# Shikimate Kinase and a Two-Helix Minibinder: Variants to Reason Through

The target is shikimate kinase from Bacillota; the sequence shown may be one domain of it.

Target sequence: MKTNIVLIGMPGCGKSTFGKRLSKEIDFSFIDMDVYIETYSSQTIAQLWEVGEDHFRNIETAVCKLLTKENYTIVSSGGGIIKREENIRLLKKTSYIFFIDRPLELIMRDIDVSGRPLLKNDKQTLVGLFEQRIEQYRAAADFIIENDTTPATAVQQMHTFIQHLKLVEKESLSE

Starting binder, a 63-residue minibinder: REPTPGEKTLMRLIKAVQDMMSEARYRAYLAKRAGNTEGYERFSREKREAKVLHAFLMELWGQ

A model of the two together, with the target as the first chain:
């Protein structure tokens, strides 16, 4: 039986923000996968990447296996989780996967209003990542959450799927 | 409880419609960037039509 939810999507799509909010609203545990990787490995994400991408991905896959032991947990995944099909296969043993689909134009607008000067080169990187990954996110997901209007609308979509999946009692969702 | 075979089929149909909505939204964006007004209107209409079907399937599942 699947009792977990894994959030996937581009950097800036809302995985952590919505994951934390949803976990409080339905009384689920919350795991940030980057934090879990750092705890598991006793290294920062940056230190893992200094060794190499394969090293990071091997640890990411090991963490996906450990996460299959969780119950009633929302996981915010790394943006590259879909680069190995094994990660998705492992997570789907106990989790429904929600793809938070924030349109690229809105991610770019979020960057513009942030006022961060380093983001010009990051915008080009984000376009490239989106083109590489959009089909993989769709393929991995059990459901897509549209994040193209308000945060409340996106969270309500997740509540609706959780209720239909029978992961919580209906009375809990009405709070 | 495990979804029934009918519920699994409905979940797959819902996901297929969501894939169409997501792709149509992206193609509308690309058309807008390219100045392709006809493409933008076509893909925007495709998304709206898929959204109607999505809403129907979600209601069916909720019963």
């Amino acid at each position: 039986m699947k009792t977990n939810i894994v959030l996937i999507g581009m950097p800036g799509c809302g995985k952590s923000t919505f994951g934390k909010r949803l976990s409080k609203e339905i009384d689920f545990s919350f795991i940030d996968m980057d934090v879990y990787i750092e705890t598991y490995s006793s290294q920062t994400i940056a230190q893992l990447w200094e060794v190499g991408e394969d090293h990071f991905r091997n640890i990411e896959t090991a963490v996906c296996k450990l996460l299959t032991k969780e119950n009633y947990t929302i996981v915010s995944s790394g943006g590259g989780i879909i680069k190995r099909e094994e990660n998705i296969r492992l997570l789907k043993k106990t989790s429904y996967i929600f793809f938070i689909d924030r349109p690229l134009e809105l991610i770019m607008r979020d960057i513009d209003v942030s006022g961060r000067p380093l983001l010009k080169n990051d915008k080009q990187t984000l376009v490239g990542l989106f083109e590489q990954r959009i089909e993989q996110y769709r393929a991995a997901a059990d459901f897509i959450i549209e994040n193209d209007t308000t945060p409340a609308t996106a969270v309500q979509q997740m509540h609706t799927f959780i209720q239909h999946l029978k992961l919580v009692e209906k009375e809990s969702l009405s709070e | 409880r495990e979804p029934t075979p009918g519920e699994k089929t409905l979940m797959r149909l819902i996901k297929a419609v969501q894939d169409m909505m997501s792709e149509a939204r992206y193609r509308a964006y690309l058309a807008k960037r390219a100045g392709n007004t006809e493409g933008y209107e076509r893909f925007s209409r495709e998304k709206r039509e898929a959204k109607v079907l999505h809403a129907f399937l979600m209601e069916l599942w909720g019963q």

Nobody has made or tested any binder described here: the structures and the binding outcomes alike are computed, and whether any of these designs really binds is unknown.

## 1. D19V

Binder residue D19 sits on helix 1, close to target residues R138 and I144 but making little contact with either. The change swaps its negative charge for a small hydrophobic side chain. Might the D19V variant be expected to bind the target more poorly?

Prediction: No; it should bind better, and V19 is carried forward in the current lead. V19 now packs against R138, probably because a greasy side chain can rest on the carbon-rich part of that arginine. Nearby, binder K15 gains a side-chain hydrogen bond to the backbone of A139 but gives up its packing on A141, D142 and I144.

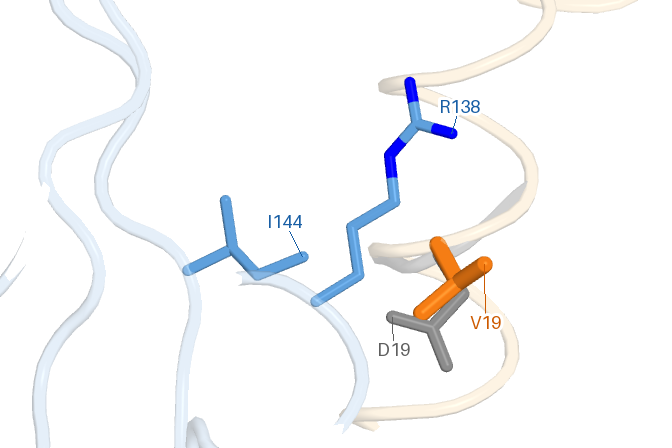
Close-up of D19V with target residues R138 and I144; the old side chain is gray, the new one orange and the target's residues blue. Each close-up shows one of several predicted models, with close polar atoms joined by dashes; the text goes by what most predictions agree on, which may be fewer bonds.

## 2. R25Q + W61E

R25, on helix 1, packs on target P103 and forms salt bridges with E105 and D148. W61, near the end of helix 2, lies against F143, F161, H164 and L165. One change removes a charge and the other replaces a large aromatic ring with an acid. Would the R25Q + W61E variant be predicted to bind better or worse than the current lead?

Prediction: Far worse than the current lead, which stays as it was. The modelled binder shifts to a different pose. Q25 now meets F143, I144 and F161 and hydrogen-bonds to the backbone of I144, while E61 holds no lasting contact. A charged acid is likely a poor substitute for tryptophan beside so many hydrophobic residues, but the lost salt bridges could matter too, and this pair cannot separate them.

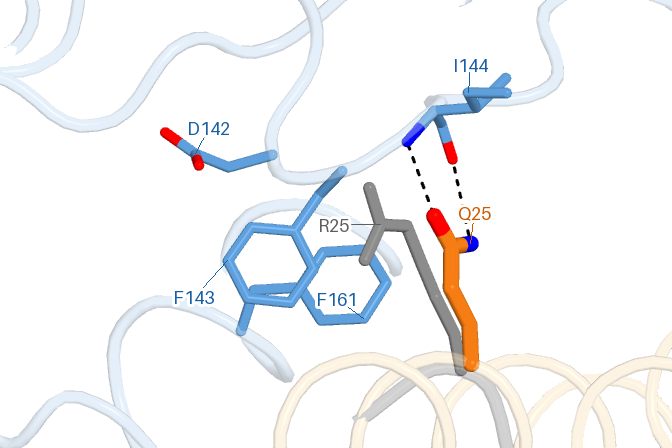
Close-up of R25Q, with the old binder laid onto the new pose, and target residues D142, F143, I144 and F161.

## 3. P3F + K47R

P3 lies in the binder's leading loop, near target Y96 without really engaging it. K47, on helix 2, forms salt bridges with E146 and D148. The first change brings in an aromatic ring; the second keeps the positive charge in a different shape. Is the P3F + K47R variant worth pursuing for predicted binding?

Prediction: Yes, it is expected to bind better, and both changes join the current lead. F3 packs on L165, a contact that binder M11 gives up, and R47 keeps both salt bridges. The added hydrophobic contact at position 3 is a plausible source of the gain, though the two changes arrive together and neither can be credited alone.

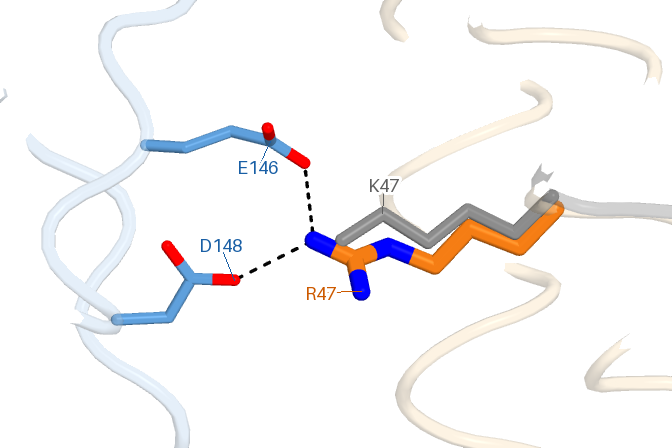
Close-up of K47R with target residues E146 and D148.

## 4. M21P + W61N

M21, on helix 1, comes near target E146 with little real contact. W61 still covers F143, F161, H164 and L165. The changes put a proline within helix 1 and a small polar side chain at the aromatic position. Might the M21P + W61N variant be expected to bind the target more poorly?

Prediction: Yes, much poorer binding is expected, and the current lead is kept. The model finds no dependable placement for this binder, so there are no new contacts to read. Proline tends to disrupt helices and asparagine lacks tryptophan's broad ring, so either change could be responsible.

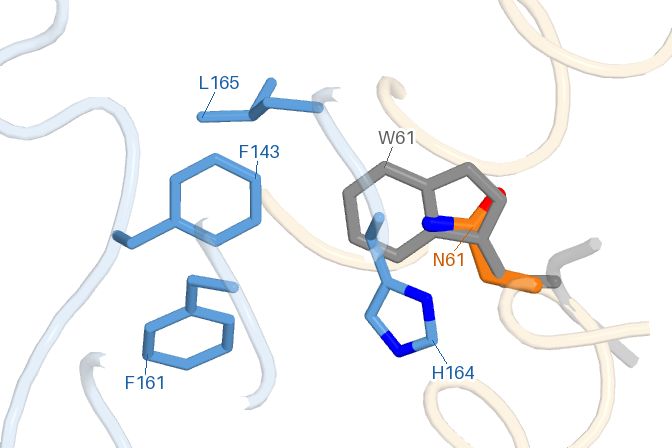
Close-up of W61N with target residues F143, F161, H164 and L165.

## 5. R1D

R1, the binder's first residue, packs on target K166 even though both carry positive charge. The change reverses the binder's charge there. Would the R1D variant be predicted to bind better or worse than the current lead?

Prediction: Neither; about the same, so the current lead is unchanged. D1 only grazes target M1 and forms no salt bridge with K166. Losing the packing may be offset by removing two like charges from each other's company.

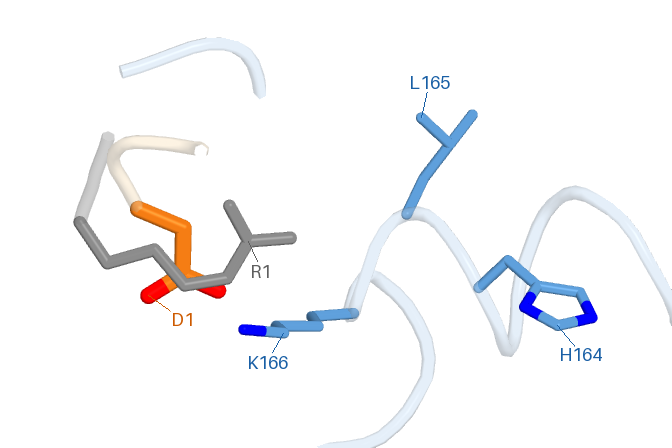
Close-up of R1D with target residues H164, L165 and K166.

## 6. M11Y + W61L

M11, on helix 1, packs on target F143. W61 spans F143, F161, H164 and L165. One change introduces a ring with a hydroxyl; the other trades a ring for a smaller, still hydrophobic side chain. Is the M11Y + W61L variant worth pursuing for predicted binding?

Prediction: No, it is expected to bind far worse, and the current lead stands. Y11 looks busy: it packs on F143 and L165 and its side chain hydrogen-bonds to the backbone of H164. L61, however, keeps only H164. Leucine is probably too small to cover what tryptophan covered, although the tyrosine's share in the result remains unknown.

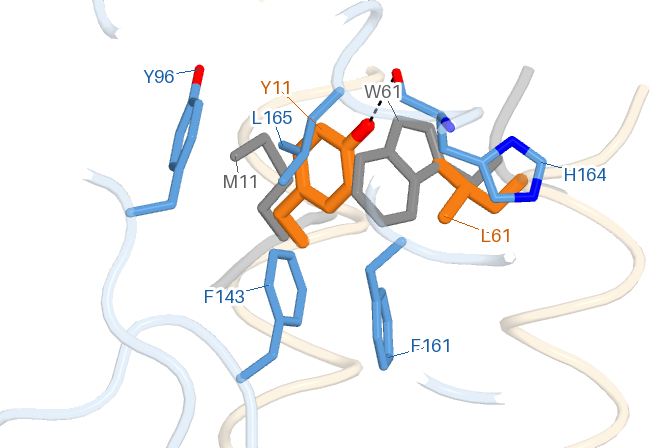
Close-up of M11Y and W61L with target residues Y96, F143, F161, H164 and L165.

## 7. R27D + S44T

R27 is on helix 1 and S44 on helix 2, and neither has a lasting contact with the target. The first change reverses a charge; the second adds a methyl group. Might the R27D + S44T variant be expected to bind the target more poorly?

Prediction: No; it should bind better, and both changes are carried into the current lead. Yet D27 and T44 do not touch the target either, so the contacts do not explain the gain, nor do they show which change matters.

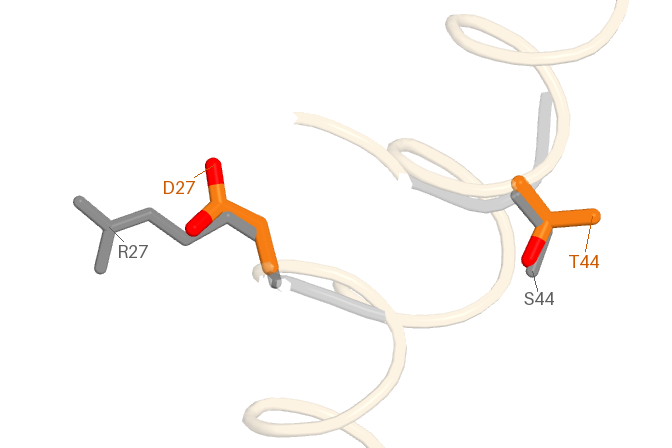
Close-up of R27D and S44T, with no target residue close enough to be drawn.

## 8. F3K

F3, in the leading loop, packs on target L165. The change replaces its aromatic ring with a flexible, positively charged side chain. Would the F3K variant be predicted to bind better or worse than the current lead?

Prediction: Far worse than the current lead, which remains in place. The model no longer settles on a trustworthy pose, so K3 has no contacts to report. As this is a single change, the fall belongs to position 3; a charged lysine is likely a poor partner for hydrophobic L165.

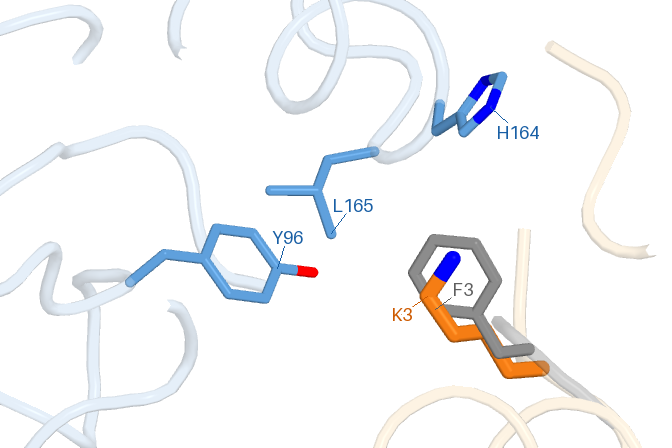
Close-up of F3K, with the variant laid onto the earlier design's pose, and target residues Y96, H164 and L165.

## 9. Y29D + R47E

Y29, on helix 1, packs on target E105. R47, on helix 2, forms salt bridges with E146 and D148. Both changes install an acid. Is the Y29D + R47E variant worth pursuing for predicted binding?

Prediction: No, it is expected to bind far worse, and the current lead stays. D29 loses touch with the target, and E47 sits near E146 and D148, where like charges should repel. K15 also loses its hydrogen bond to the backbone of A139. The charge reversal at position 47 is a reasonable suspect, but the loss of Y29 comes with it.

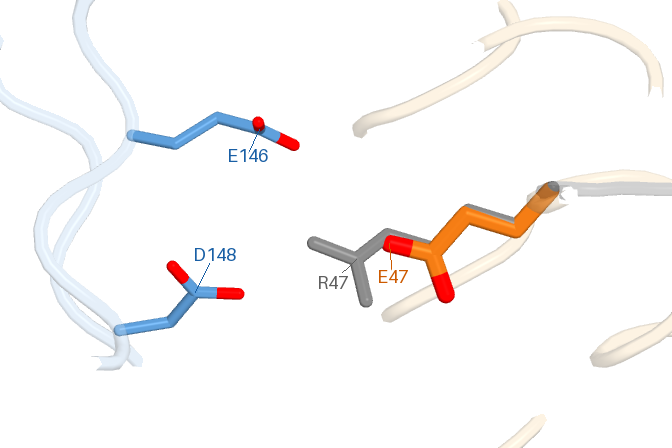
Close-up of R47E with target residues E146 and D148.

## 10. P5E + G6R

P5 and G6 are at the beginning of helix 1, and neither makes lasting contact with the target. The changes add one negative and one positive side chain. Might the P5E + G6R variant be expected to bind the target more poorly?

Prediction: No; binding should be similar, and the current lead is retained. E5 and R6 also stay clear of the target, which fits the lack of any clear effect.

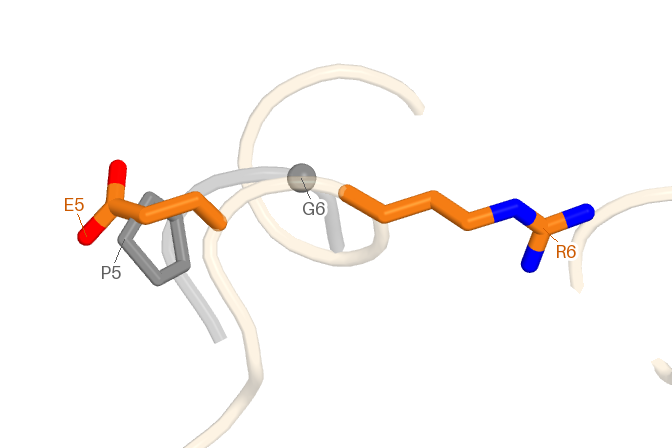
Close-up of P5E and G6R, with no target residue close enough to be drawn.

## 11. F3P

F3 packs on target L165. This change restores the proline found at that position in the starting binder, while everything else in the current lead stays. Would the F3P variant be predicted to bind better or worse than the current lead?

Prediction: Far worse than the current lead, so F3 is kept. No reliable pose emerges for the variant. Proline is smaller and has no aromatic ring to lay on L165, which suits a loss. It does not explain why the fall is so large, since earlier designs carried P3 and still gave a usable pose.

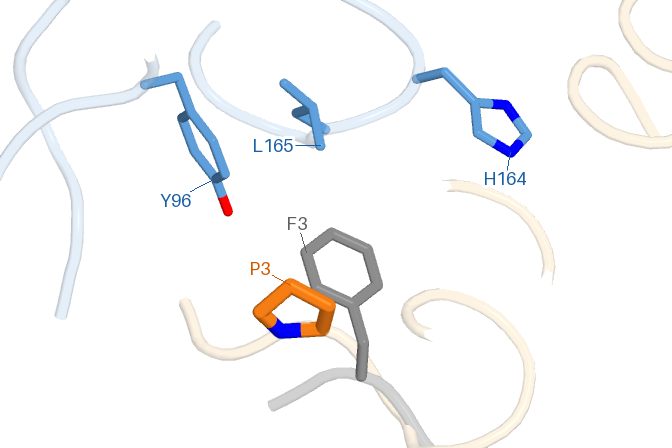
Close-up of F3P with target residues Y96, H164 and L165.

## 12. H54S + W61E

H54, on helix 2, comes close to target F161 but makes little of it. W61 packs on F143, F161, H164 and L165. The changes bring a small polar residue and an acid. Is the H54S + W61E variant worth pursuing for predicted binding?

Prediction: No, it is expected to bind far worse, and the current lead is untouched. The complex has no dependable modelled arrangement. Putting a negative charge where an aromatic ring met hydrophobic residues is the likelier problem, given how little H54 was doing, but the pair does not prove it.

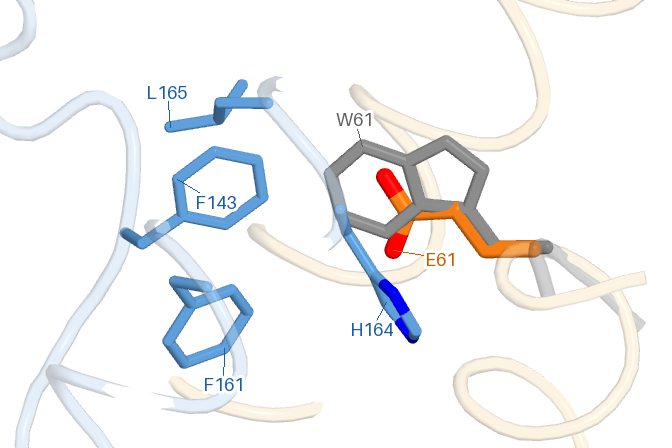
Close-up of W61E, with the variant laid onto the earlier design's pose, and target residues F143, F161, H164 and L165.

## 13. K15E + Y29I

K15, on helix 1, uses its side chain to hydrogen-bond to the backbone of target R138, A139 and A141, and it packs on D142. Y29 packs on E105. The changes reverse a charge and remove an aromatic ring. Might the K15E + Y29I variant be expected to bind the target more poorly?

Prediction: Yes, far poorer binding is expected, and the current lead holds. Neither new residue can be placed with confidence. An acid at position 15 would probably be unwelcome near D142, though the loss of Y29 may contribute.

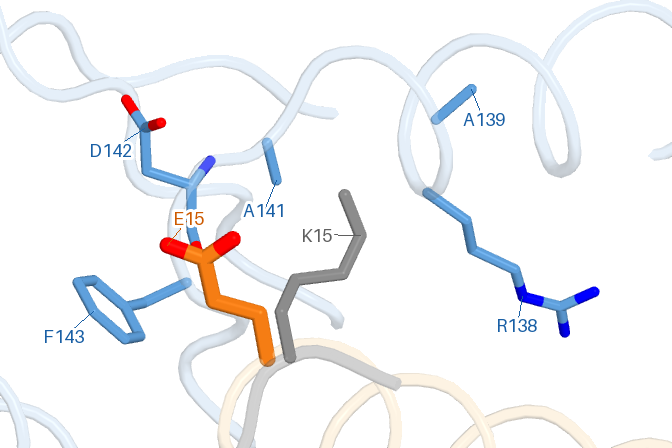
Close-up of K15E, with the variant laid onto the earlier design's pose, and target residues R138, A139, A141, D142 and F143.

## 14. I14M + K15L

I14, on helix 1, packs on target F143. Its neighbour K15 holds the backbone of R138, A139 and A141 and packs on D142. One change exchanges hydrophobic side chains; the other replaces a charged one with a hydrophobic one. Would the I14M + K15L variant be predicted to bind better or worse than the current lead?

Prediction: Far worse than the current lead, which stays as it was. Again the model gives no pose worth interpreting. Leucine's side chain cannot hydrogen-bond, so K15's three bonds would be lost; whether I14M adds to the damage cannot be told.

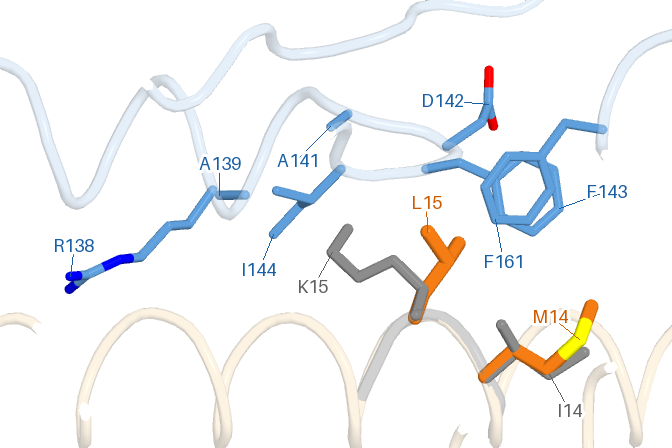
Close-up of I14M and K15L, with the variant laid onto the earlier design's pose, and target residues R138, A139, A141, D142, F143, I144 and F161.

## 15. F3L + M58N

F3 packs on target L165, and M58, on helix 2, packs on F161. The first change keeps a hydrophobic side chain without the ring; the second replaces a hydrophobic side chain with a polar one. Is the F3L + M58N variant worth pursuing for predicted binding?

Prediction: No, it is expected to bind far worse, and neither change is kept. The modelled placement is unreliable. Polar asparagine is likely a weaker match for F161 than methionine, but the missing ring at position 3 could be just as important.

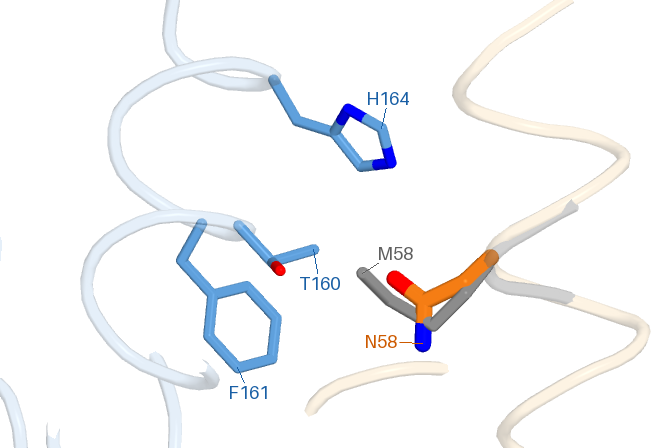
Close-up of M58N, with the variant laid onto the earlier design's pose, and target residues T160, F161 and H164.

## 16. S22Q

S22, on helix 1, is small but well connected: it hydrogen-bonds to target D101 and R138, its backbone also bonds to R138, and it packs on R138. The change lengthens the side chain while keeping it polar. Might the S22Q variant be expected to bind the target more poorly?

Prediction: Yes, poorer binding is expected, so S22 remains in the current lead. Q22 still hydrogen-bonds to D101 and R138 and packs on D101, but the backbone bond and the packing on R138 disappear. Binder E23 gains a salt bridge with R138 while R25 loses the one with D148. The longer side chain perhaps fits this spot less neatly.

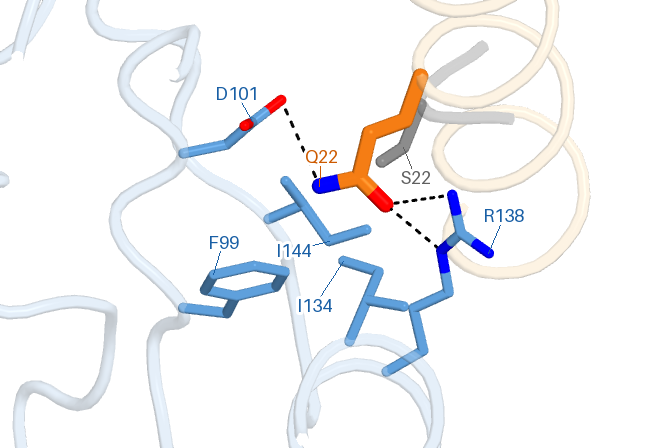
Close-up of S22Q with target residues F99, D101, I134, R138 and I144.

## 17. S22A

S22 has the same contacts as before: hydrogen bonds to target D101 and R138, plus packing on R138. This change keeps the residue small but removes its hydroxyl. Would the S22A variant be predicted to bind better or worse than the current lead?

Prediction: Worse than the current lead, which keeps S22. A22 is left with only slight contact with D101 and R138, and E23 no longer packs on R138. Alanine's side chain cannot hydrogen-bond, which probably accounts for much of the loss.

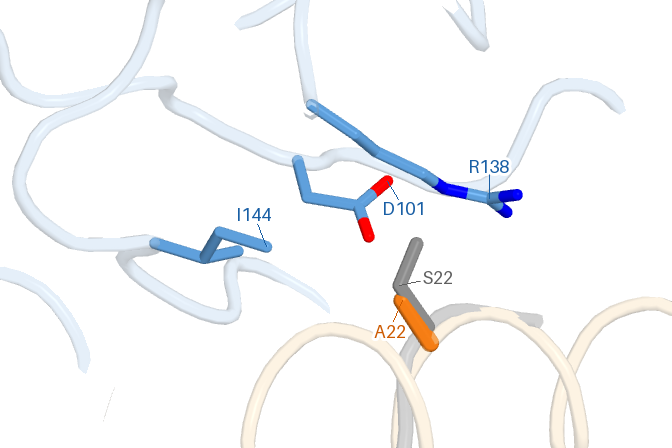
Close-up of S22A with target residues D101, R138 and I144.

## 18. A16R + E23R

A16, on helix 1, has no lasting contact with the target. E23, on the same helix, packs on target R138. Both changes introduce a positive charge. Is the A16R + E23R variant worth pursuing for predicted binding?

Prediction: Not for binding; it is expected to be unchanged, and the current lead stays. R16 still touches nothing on the target. R23 packs on R138 despite their like charges and forms a salt bridge with E135, so attraction and repulsion may roughly cancel.

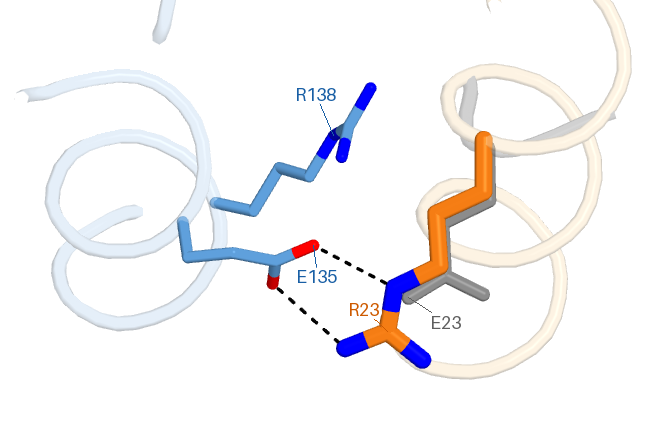
Close-up of E23R with target residues E135 and R138.

## The final design

The best design overall is the starting binder with D19V, P3F, K47R, R27D and S44T. It is predicted to bind far better than the start, through a confidently modelled interface.

Final binder: REFTPGEKTLMRLIKAVQVMMSEARYDAYLAKRAGNTEGYERFTRERREAKVLHAFLMELWGQ

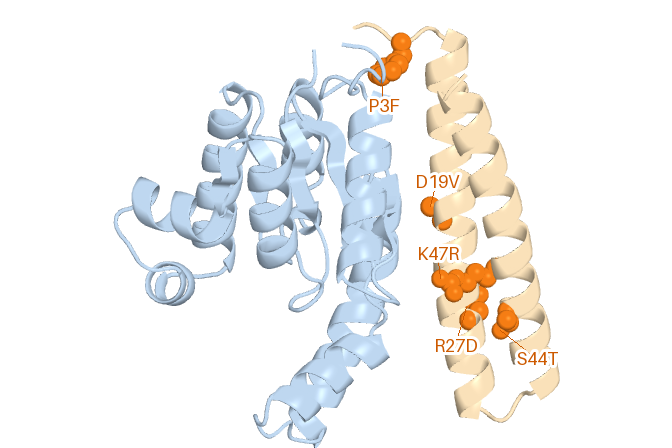
The whole final complex, with the target pale blue, the binder pale orange and the side chains that differ from the start shown as orange spheres.

## What this target wants from a binder

The predictions favor hydrophobic side chains against the patch formed by target F143, F161, H164 and L165. W61 spans all four, and every variant that replaces it is expected to fall far, whether with acid, asparagine or leucine; each also carries a second change, so the case is strong but not isolated. Position 3 is clearer: lysine and proline each fail there alone, which favors the aromatic ring of F3 against L165. M11, I14 and M58 add hydrophobic contacts, though their individual worth is untested.

Around R138, small details seem to count. S22 should be both small and able to hydrogen-bond, since glutamine and alanine are each predicted to be worse. V19 improves on an acid beside it. K15 appears valuable for gripping the backbone of R138, A139 and A141, but both of its replacements come with partners.

Near E146 and D148, a positive side chain at position 47 makes sense and an acid is best avoided, with the caution that Y29 changes in the same variant. R25 likewise pairs with E105 and D148, but its own contribution is not isolated.

Other positions look more forgiving. R1D, P5E + G6R and A16R + E23R leave predicted binding about the same. R27D + S44T is a reminder that changes away from the target can still help in the predictions, for reasons the contacts do not reveal.